The target was a PPC domain-containing protein from Clostridia.

Target sequence: MLKEYEVKNVYMGRLPYGADLIEELTEIVKEKKIKAGKVTVIGAVKQGVISFYDQEEQEYYDEIFDEKLEIANCTGNISLKDAKPMIHAHISFGNEKGEMFGGHLSSGTIIFAGEYIIEEFAGEPFKRGLDKVTGLTLWE

Starting nanobody, numbered sequentially along the chain: QVQLQESGGGLVQPGGSLRLSCAASGDILRFYLDGWYRQSPGKQRELVATILRSGKALHVYSVKGRFTISRENAKNAWYLQMNSLKPEDTGVYYCHARAVGEPESWGQGTQVTVSS

Structure prediction before any mutation:
Amino acid sequence: MLKEYEVKNVYMGRLPYGADLIEELTEIVKEKKIKAGKVTVIGAVKQGVISFYDQEEQEYYDEIFDEKLEIANCTGNISLKDAKPMIHAHISFGNEKGEMFGGHLSSGTIIFAGEYIIEEFAGEPFKRGLDKVTGLTLWE
Amino acid sequence: QVQLQESGGGLVQPGGSLRLSCAASGDILRFYLDGWYRQSPGKQRELVATILRSGKALHVYSVKGRFTISRENAKNAWYLQMNSLKPEDTGVYYCHARAVGEPESWGQGTQVTVSS
């Protein structure tokens, strides 16, 4: 399924020091009433948390990295789940030695300095539902 | 600056249990996370577990299934229940808190020794 969009508003800003990355982005999206769009973030974190989906067990597990890391890339989309805005994002971190790692962005990633772009799309948003084959919450 | 005080450390045999407590001198709801760190002999201080403002608990891999962090907002306190203790868990345990726009807060540490 493909949906065509036009870009509506574009927002740029800075995340507060000490904010939870995904929670803060979610609050911005809710406040601006964005139902479809794209988010990107760069910056640095005080602590990183990623999730990985085990395709055989159909479960997420979390990894916590208690270290100062660069946000080399964080990209996600905005759609609806249970009629509420939801951000689905992945993040890539870089450490002091330039080693890279990343995964699914979940709560627990704490901003040192973060700069975001949110592109709001005009049109009918995707809606997420449980996919029985994968166990993931996918666009219907 | 909030004062943090640990308690509950001690000497325990392998397989035993301890419960650490961290008491804060102020309202802990202003912290975006609360945590426990440890410093083993000859190693750097490392994270053990953290609890987010939302109540979500995160544990490092080496303690998953054995340690549980929890929080009591009404008492301005958080805890680390440590079960199935191993000699490798020996170290000084520090409680830690982070608030927006403030310096990090650390306790003085409490010794945990796991040995027969």
């Amino acid at each position: 399924m493909l949906k065509e969009y036009e870009v509506k508003n574009v927002y740029m800003g800075r995340l507060p020091y000490g904010a939870d990355l995904i929670e803060e982005l979610t609050e911005i999206v809710k406040e601006k009433k964005i139902k479809a769009g794209k988010v990107t973030v760069i910056g640095a974190v005080k602590q990183g948390v990623i999730s990985f989906y085990d395709q055989e067990e159909q479960e997420y597990y979390d990894e916590i990295f208690d270290e100062k890391l660069e946000i080399a890339n964080c990209t996600g989309n905005i759609s609806l789940k249970d009629a509420k805005p939801m951000i689905h994002a992945h993040i890539s971190f870089g450490n002091e030695k330039g080693e890279m790692f990343g995964g699914h962005l979940s709560s627990g990633t704490i901003i040192f300095a973060g700069e975001y772009i949110i592109e709001e799309f005009a049109g009918e948003p995707f809606k997420r539902g449980l996919d029985k084959v994968t166990g993931l919450t996918l666009w219907e | 600056q909030v004062q943090l005080q640990e308690s509950g450390g001690g000497l325990v045999q392998p397989g035993g249990s301890l419960r650490l407590s961290c008491a804060a001198s102020g309202d802990i709801l202003r912290f975006y996370l609360d945590g426990w760190y440890r410093q083993s002999p000859g190693k750097q201080r490392e994270l053990v577990a953290t609890i987010l403002r939302s109540g979500k608990a995160l544990h490092v891999y080496s303690v998953k299934g054995r340690f549980t962090i929890s929080r009591e907002n009404a008492k301005n306190a958080w805890y680390l229940q440590m079960n199935s203790l191993k000699p490798e868990d020996t170290g000084v345990y520090y409680c830690h808190a982070r608030a927006v726009g403030e310096p990090e807060s650390w306790g003085q540490g409490t010794q945990v020794t796991v040995s027969s």

Every structure and binding outcome described here was computed, not measured.

The likely effect of H59->R/E104->L was that binding became neither stronger nor weaker. The starting binder could not be placed reliably on the target, so its contacts were unknown. In the mutant, R59 in CDR2 formed a salt bridge with target E59, lay against target Y61 and hydrogen-bonded through its backbone to target D62, while L104 in CDR3 found no lasting partner. The starting design remained the running best.

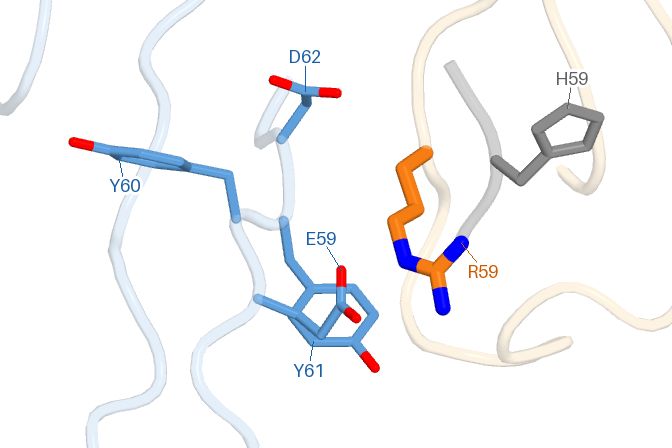
H59->R near target E59, Y61 and D62, with the old binder laid onto the new pose; close-ups show the old side chain in gray, the new in orange and target residues in blue. In every panel, a dashed line is a polar contact in that particular model; only those that persist from model to model count as bonds in the text.

Against the running best, L52->A/L58->Y was predicted to leave the nanobody a poorer binder. One CDR2 leucine shrank to a methyl group and the other became a bulky aromatic residue. Neither design had a dependable binding pose, so contacts could not explain the loss.

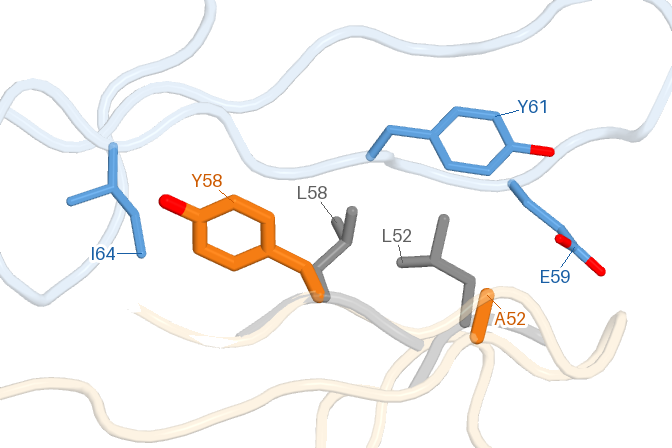
L52->A/L58->Y with target E59, Y61 and I64, the old binder laid onto the new pose.

Applied to the starting binder, L52->K was predicted to be detrimental to binding. This single change suggested that leucine suited the position better than a flexible, positively charged side chain, but the placement on the target remained too uncertain to say why.

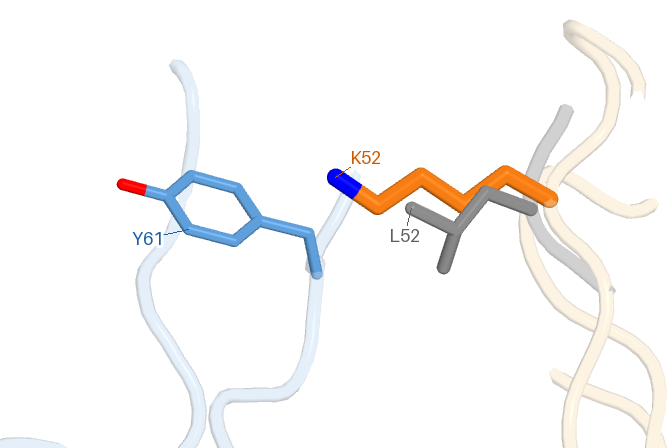
L52->K with target Y61, the old binder laid onto the new pose.

In the model, Y32->T/R98->L appeared to boost binding greatly, and the nanobody now adopted a well-defined pose. T32 in CDR1 hydrogen-bonded to the backbone of target G18, and L98 in CDR3 rested against target G18 and K46. Glycine leaves its backbone accessible to a short hydroxyl-bearing side chain, and leucine plausibly suited the hydrocarbon stem of K46 better than a like-charged arginine. Neither change was tested alone, and both were carried forward in the new running best.

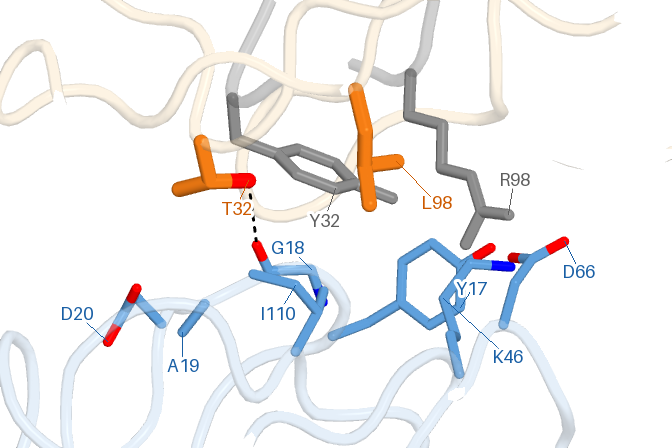
Y32->T/R98->L among target G18, A19, D20 and K46.

With L33->R/L52->T, the nanobody was expected to bind about as before. In CDR1, R33 retained the leucine's contacts with target Q47 and I110, adding a hydrogen bond to Q47 and a salt bridge with target D66. Binder L52 had covered target S107 and G108, whereas threonine reached only S107. Nearby, binder S54 and K56 gained hydrogen bonds, but binder R53 lost its salt bridge with target E23. Gains and losses may have cancelled, and neither change was kept.

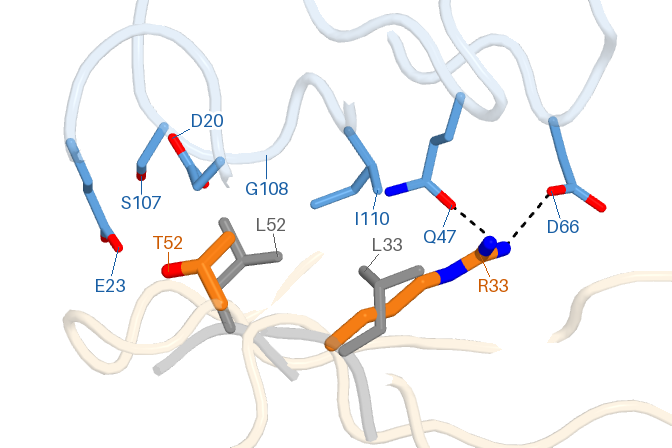
L33->R/L52->T with target Q47, D66, S107, G108 and I110.

The predicted effect of R53->S/K56->F was weaker binding. These CDR2 residues had formed salt bridges, R53 with target E23 and K56 with target D62. Serine made no persistent contact, and phenylalanine only grazed D62. Removing positive charges that faced acidic side chains probably caused the decline, although the share of each change was unresolved. The mutant was discarded.

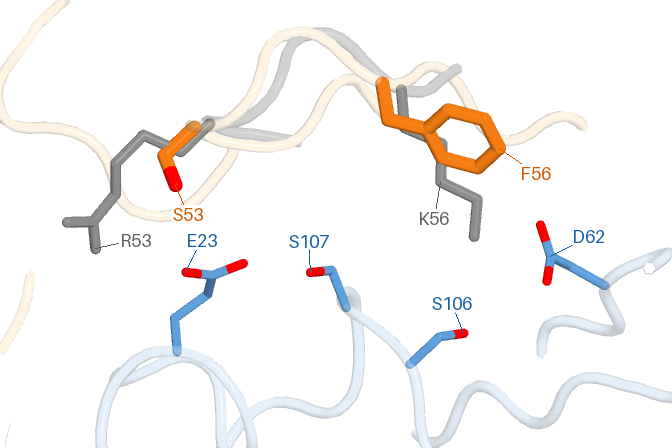
R53->S/K56->F with target E23, D62, S106 and S107.

Against the running best, S54->Q/L98->I was predicted to leave binding essentially unchanged. In CDR2, S54 had only brushed target E23 and S107, while the longer glutamine hydrogen-bonded to E23. Binder I98 stayed against target G18 but exchanged target K46 for I110. Position 98 therefore seemed to tolerate another aliphatic residue of the same size, though the running best kept S54 and L98.

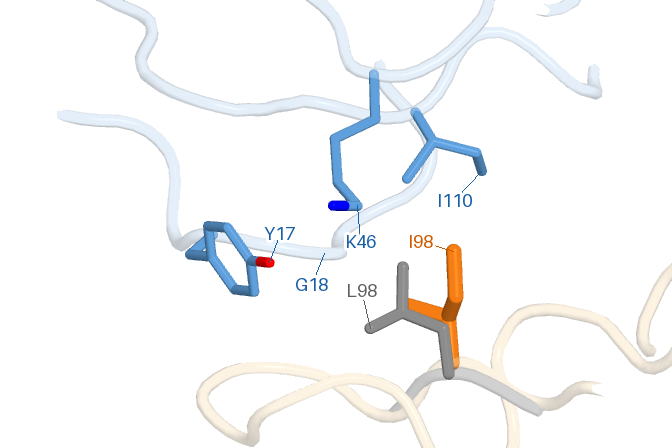
L98->I with target Y17, G18, K46 and I110.

Applied to the same binder, L52->G/G101->Y was predicted to be neutral. In CDR3, Y101 preserved the glycine's main-chain hydrogen bond with target Y17, while its side chain lay against target P16 and Y17 and hydrogen-bonded to target R14. Binder G52, however, gave up the contacts with target S107 and G108, binder R53 lost its salt bridge, and binder L98 shifted from target G18 and K46 to I110. These losses may have masked a benefit from the tyrosine, and the pair was not retained.

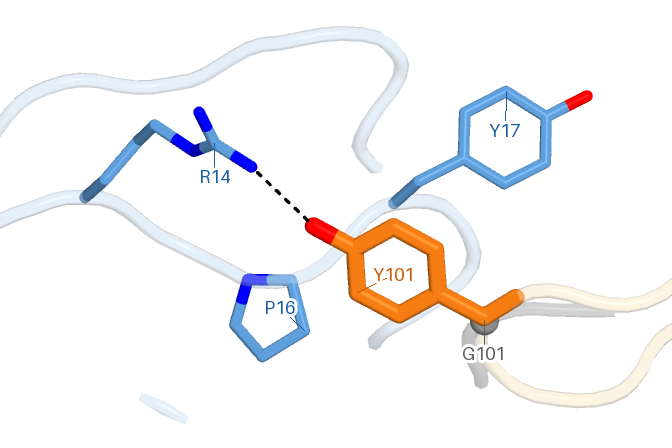
G101->Y with target R14, P16 and Y17.

As computed, G101->N appeared to strengthen binding. Asparagine kept the main-chain hydrogen bond with target Y17 and also bonded to that residue's backbone through its side-chain amide, which glycine lacks. Binder T32 additionally settled against target D20, but that contact had also arisen in mutants that brought no gain. Firmer anchoring of CDR3 was thus the likelier explanation, and N101 joined the running best.

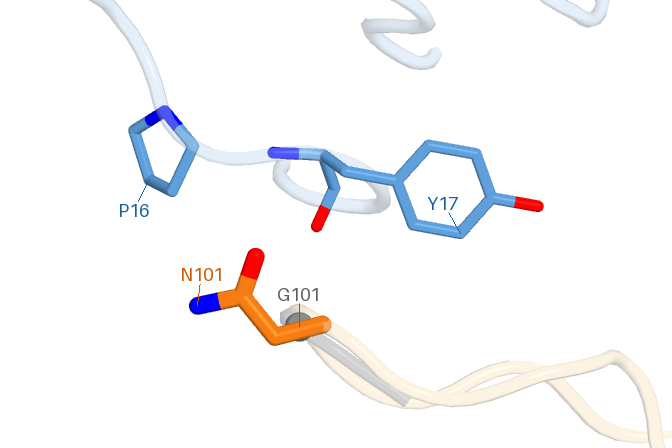
G101->N beside target P16 and Y17.

Carrying T32->S/L58->M, the nanobody was expected to bind less readily. Binder S32 still hydrogen-bonded to the backbone of target G18 but, lacking threonine's methyl group, no longer fitted closely against target G18, A19 and D20. In CDR2, L58 had spanned target V49, D62 and I64, whereas methionine met only V49. Looser packing at either site could have accounted for the decline, and both changes were dropped.

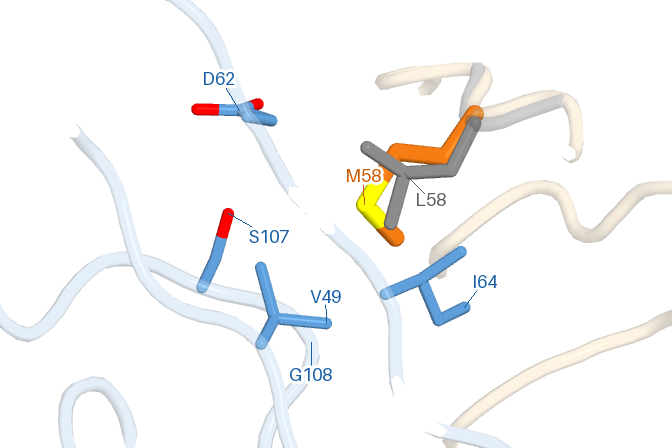
L58->M with target V49, D62 and I64.

The modelled effect of T32->D/L98->T was much weaker binding. Neither new residue held on to the target, so position 32 lost its hydrogen bond and its fit along target G18 to D20, and position 98 lost target G18 and K46. Aspartate may have been repelled by target D20, and threonine was probably too short and polar to replace leucine. Elsewhere in CDR3, N101 lost its side-chain bond to target Y17 and E104 its packing against target K46. The running best stood.

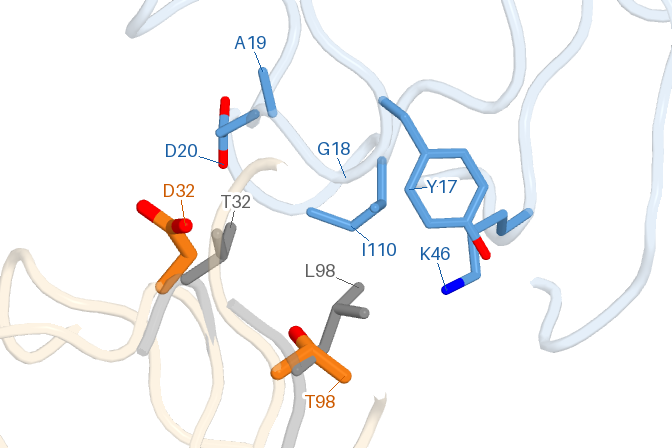
T32->D/L98->T with target Y17, G18, A19, D20 and K46.

Compared with the running best, R53->H/V100->Q was predicted to give an equivalent binder. Histidine lost the arginine's salt bridge with target E23. In CDR3, Q100 kept the valine's contacts with target P16 and A19 and added a hydrogen bond to target E24, while binder T32 slipped off A19. Either the salt bridge mattered little or the new bond compensated for it. Neither change was adopted.

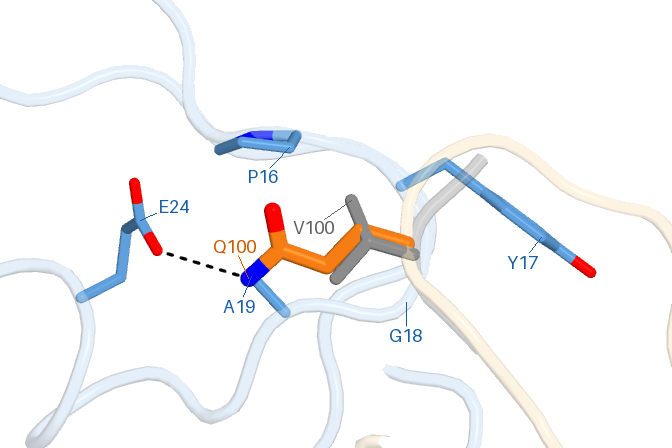
V100->Q with target P16, A19 and E24.

Applied to the running best, T32->H/T50->L was predicted to be highly detrimental. Binder H32 hydrogen-bonded to the backbone of target G18 and D20 and stayed against A19 and D20, losing only threonine's packing with G18. In CDR2, T50 had skimmed target Q47 and I64, and leucine skimmed only Q47. In the framework, Y37 lost its packing against target D66, while L47 gained a backbone hydrogen bond to it. These modest shifts did not explain so large a loss, and the mutant was set aside.

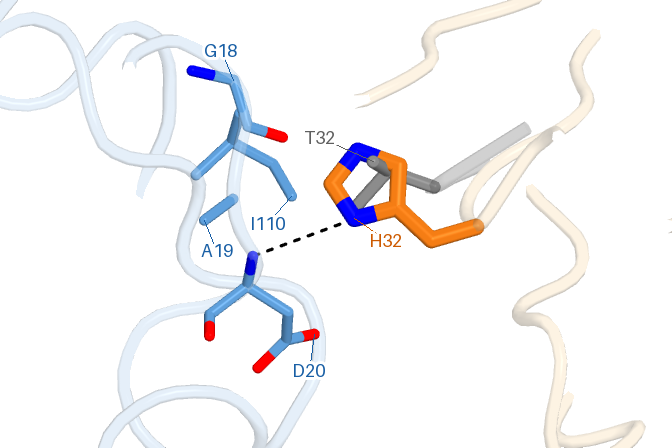
T32->H with target G18, A19, D20 and I110.

In the prediction, L52->D/L58->M appeared to compromise binding. Binder D52 hydrogen-bonded to target S107, but it gave up leucine's nonpolar contacts and brought a negative charge close to target D20 and E23. Binder M58 this time kept target V49, D62 and I64 and also reached E63, while binder L98 traded target G18 for I110. Charge repulsion was a plausible cause, although methionine had now featured in two poorer mutants and could have contributed. Both leucines were retained.

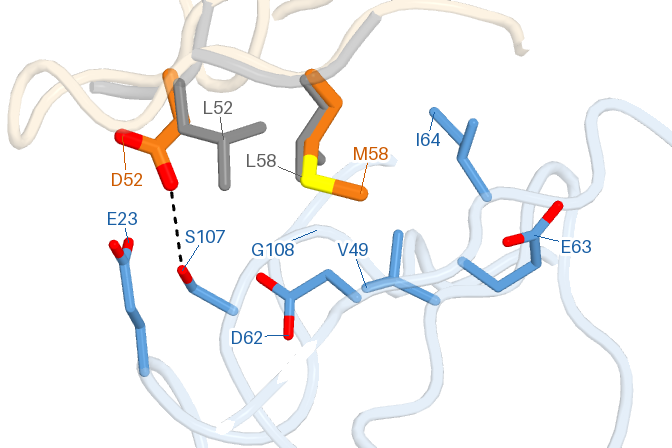
L52->D/L58->M with target E23, V49, D62, I64 and S107.

With D34->S/A57->L, the nanobody was expected to bind more readily. Neither position 34 in CDR1 nor position 57 in CDR2 engaged the target consistently before or after, and framework L47 lost its contact with target I64, so the contacts did not explain the gain. An indirect effect on loop shape or overall charge was possible. Both changes were carried forward.

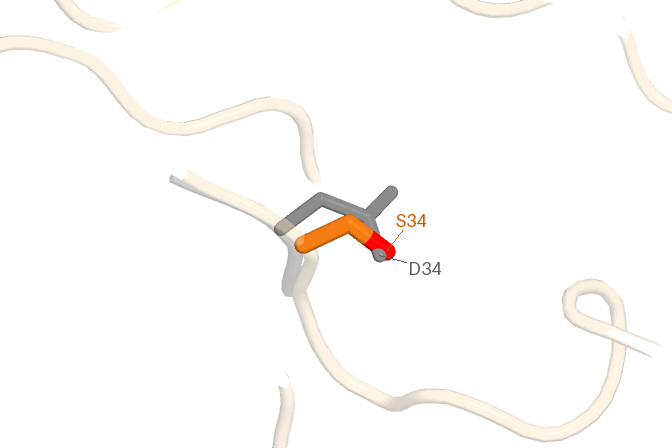
D34->S, with no target residue close enough to be drawn.

The best design overall carried Y32->T/D34->S/A57->L/R98->L/G101->N. It was predicted to bind far better than the starting nanobody, through a confidently modelled interface.

Final sequence: QVQLQESGGGLVQPGGSLRLSCAASGDILRFTLSGWYRQSPGKQRELVATILRSGKLLHVYSVKGRFTISRENAKNAWYLQMNSLKPEDTGVYYCHALAVNEPESWGQGTQVTVSS

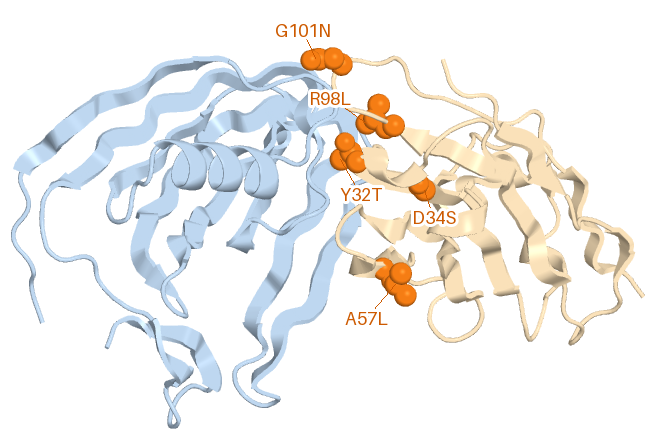
The whole final complex, with the target in pale blue, the binder in pale orange and the side chains that differ from the start as orange spheres.

Overall, the predictions favored a binder that closely followed the target loop from P16 to D20. On the binder, this meant threonine at 32 for both hydrogen bonding and packing, leucine or isoleucine at 98 against target G18, valine or glutamine at 100 over target P16 and A19, and asparagine at 101 to bond with the backbone of target Y17. Only the benefit of N101 was isolated by a single change. Around this core, the favored design set leucines 33, 52 and 58 against target I110, S107 with G108, and V49 with I64, respectively, although 33 and 52 tolerated some substitution. Its polar contacts joined binder K56 to target D62 and S107, binder Y37 to target D66, and binder E104 to target K46. On the evidence of paired changes, the predictions disfavored acidic residues at binder 32 or 52 near target D20 and E23, serine or histidine at 32, a short polar residue at 98, methionine at 58, and removal of the positive charges at 53 and 56 together.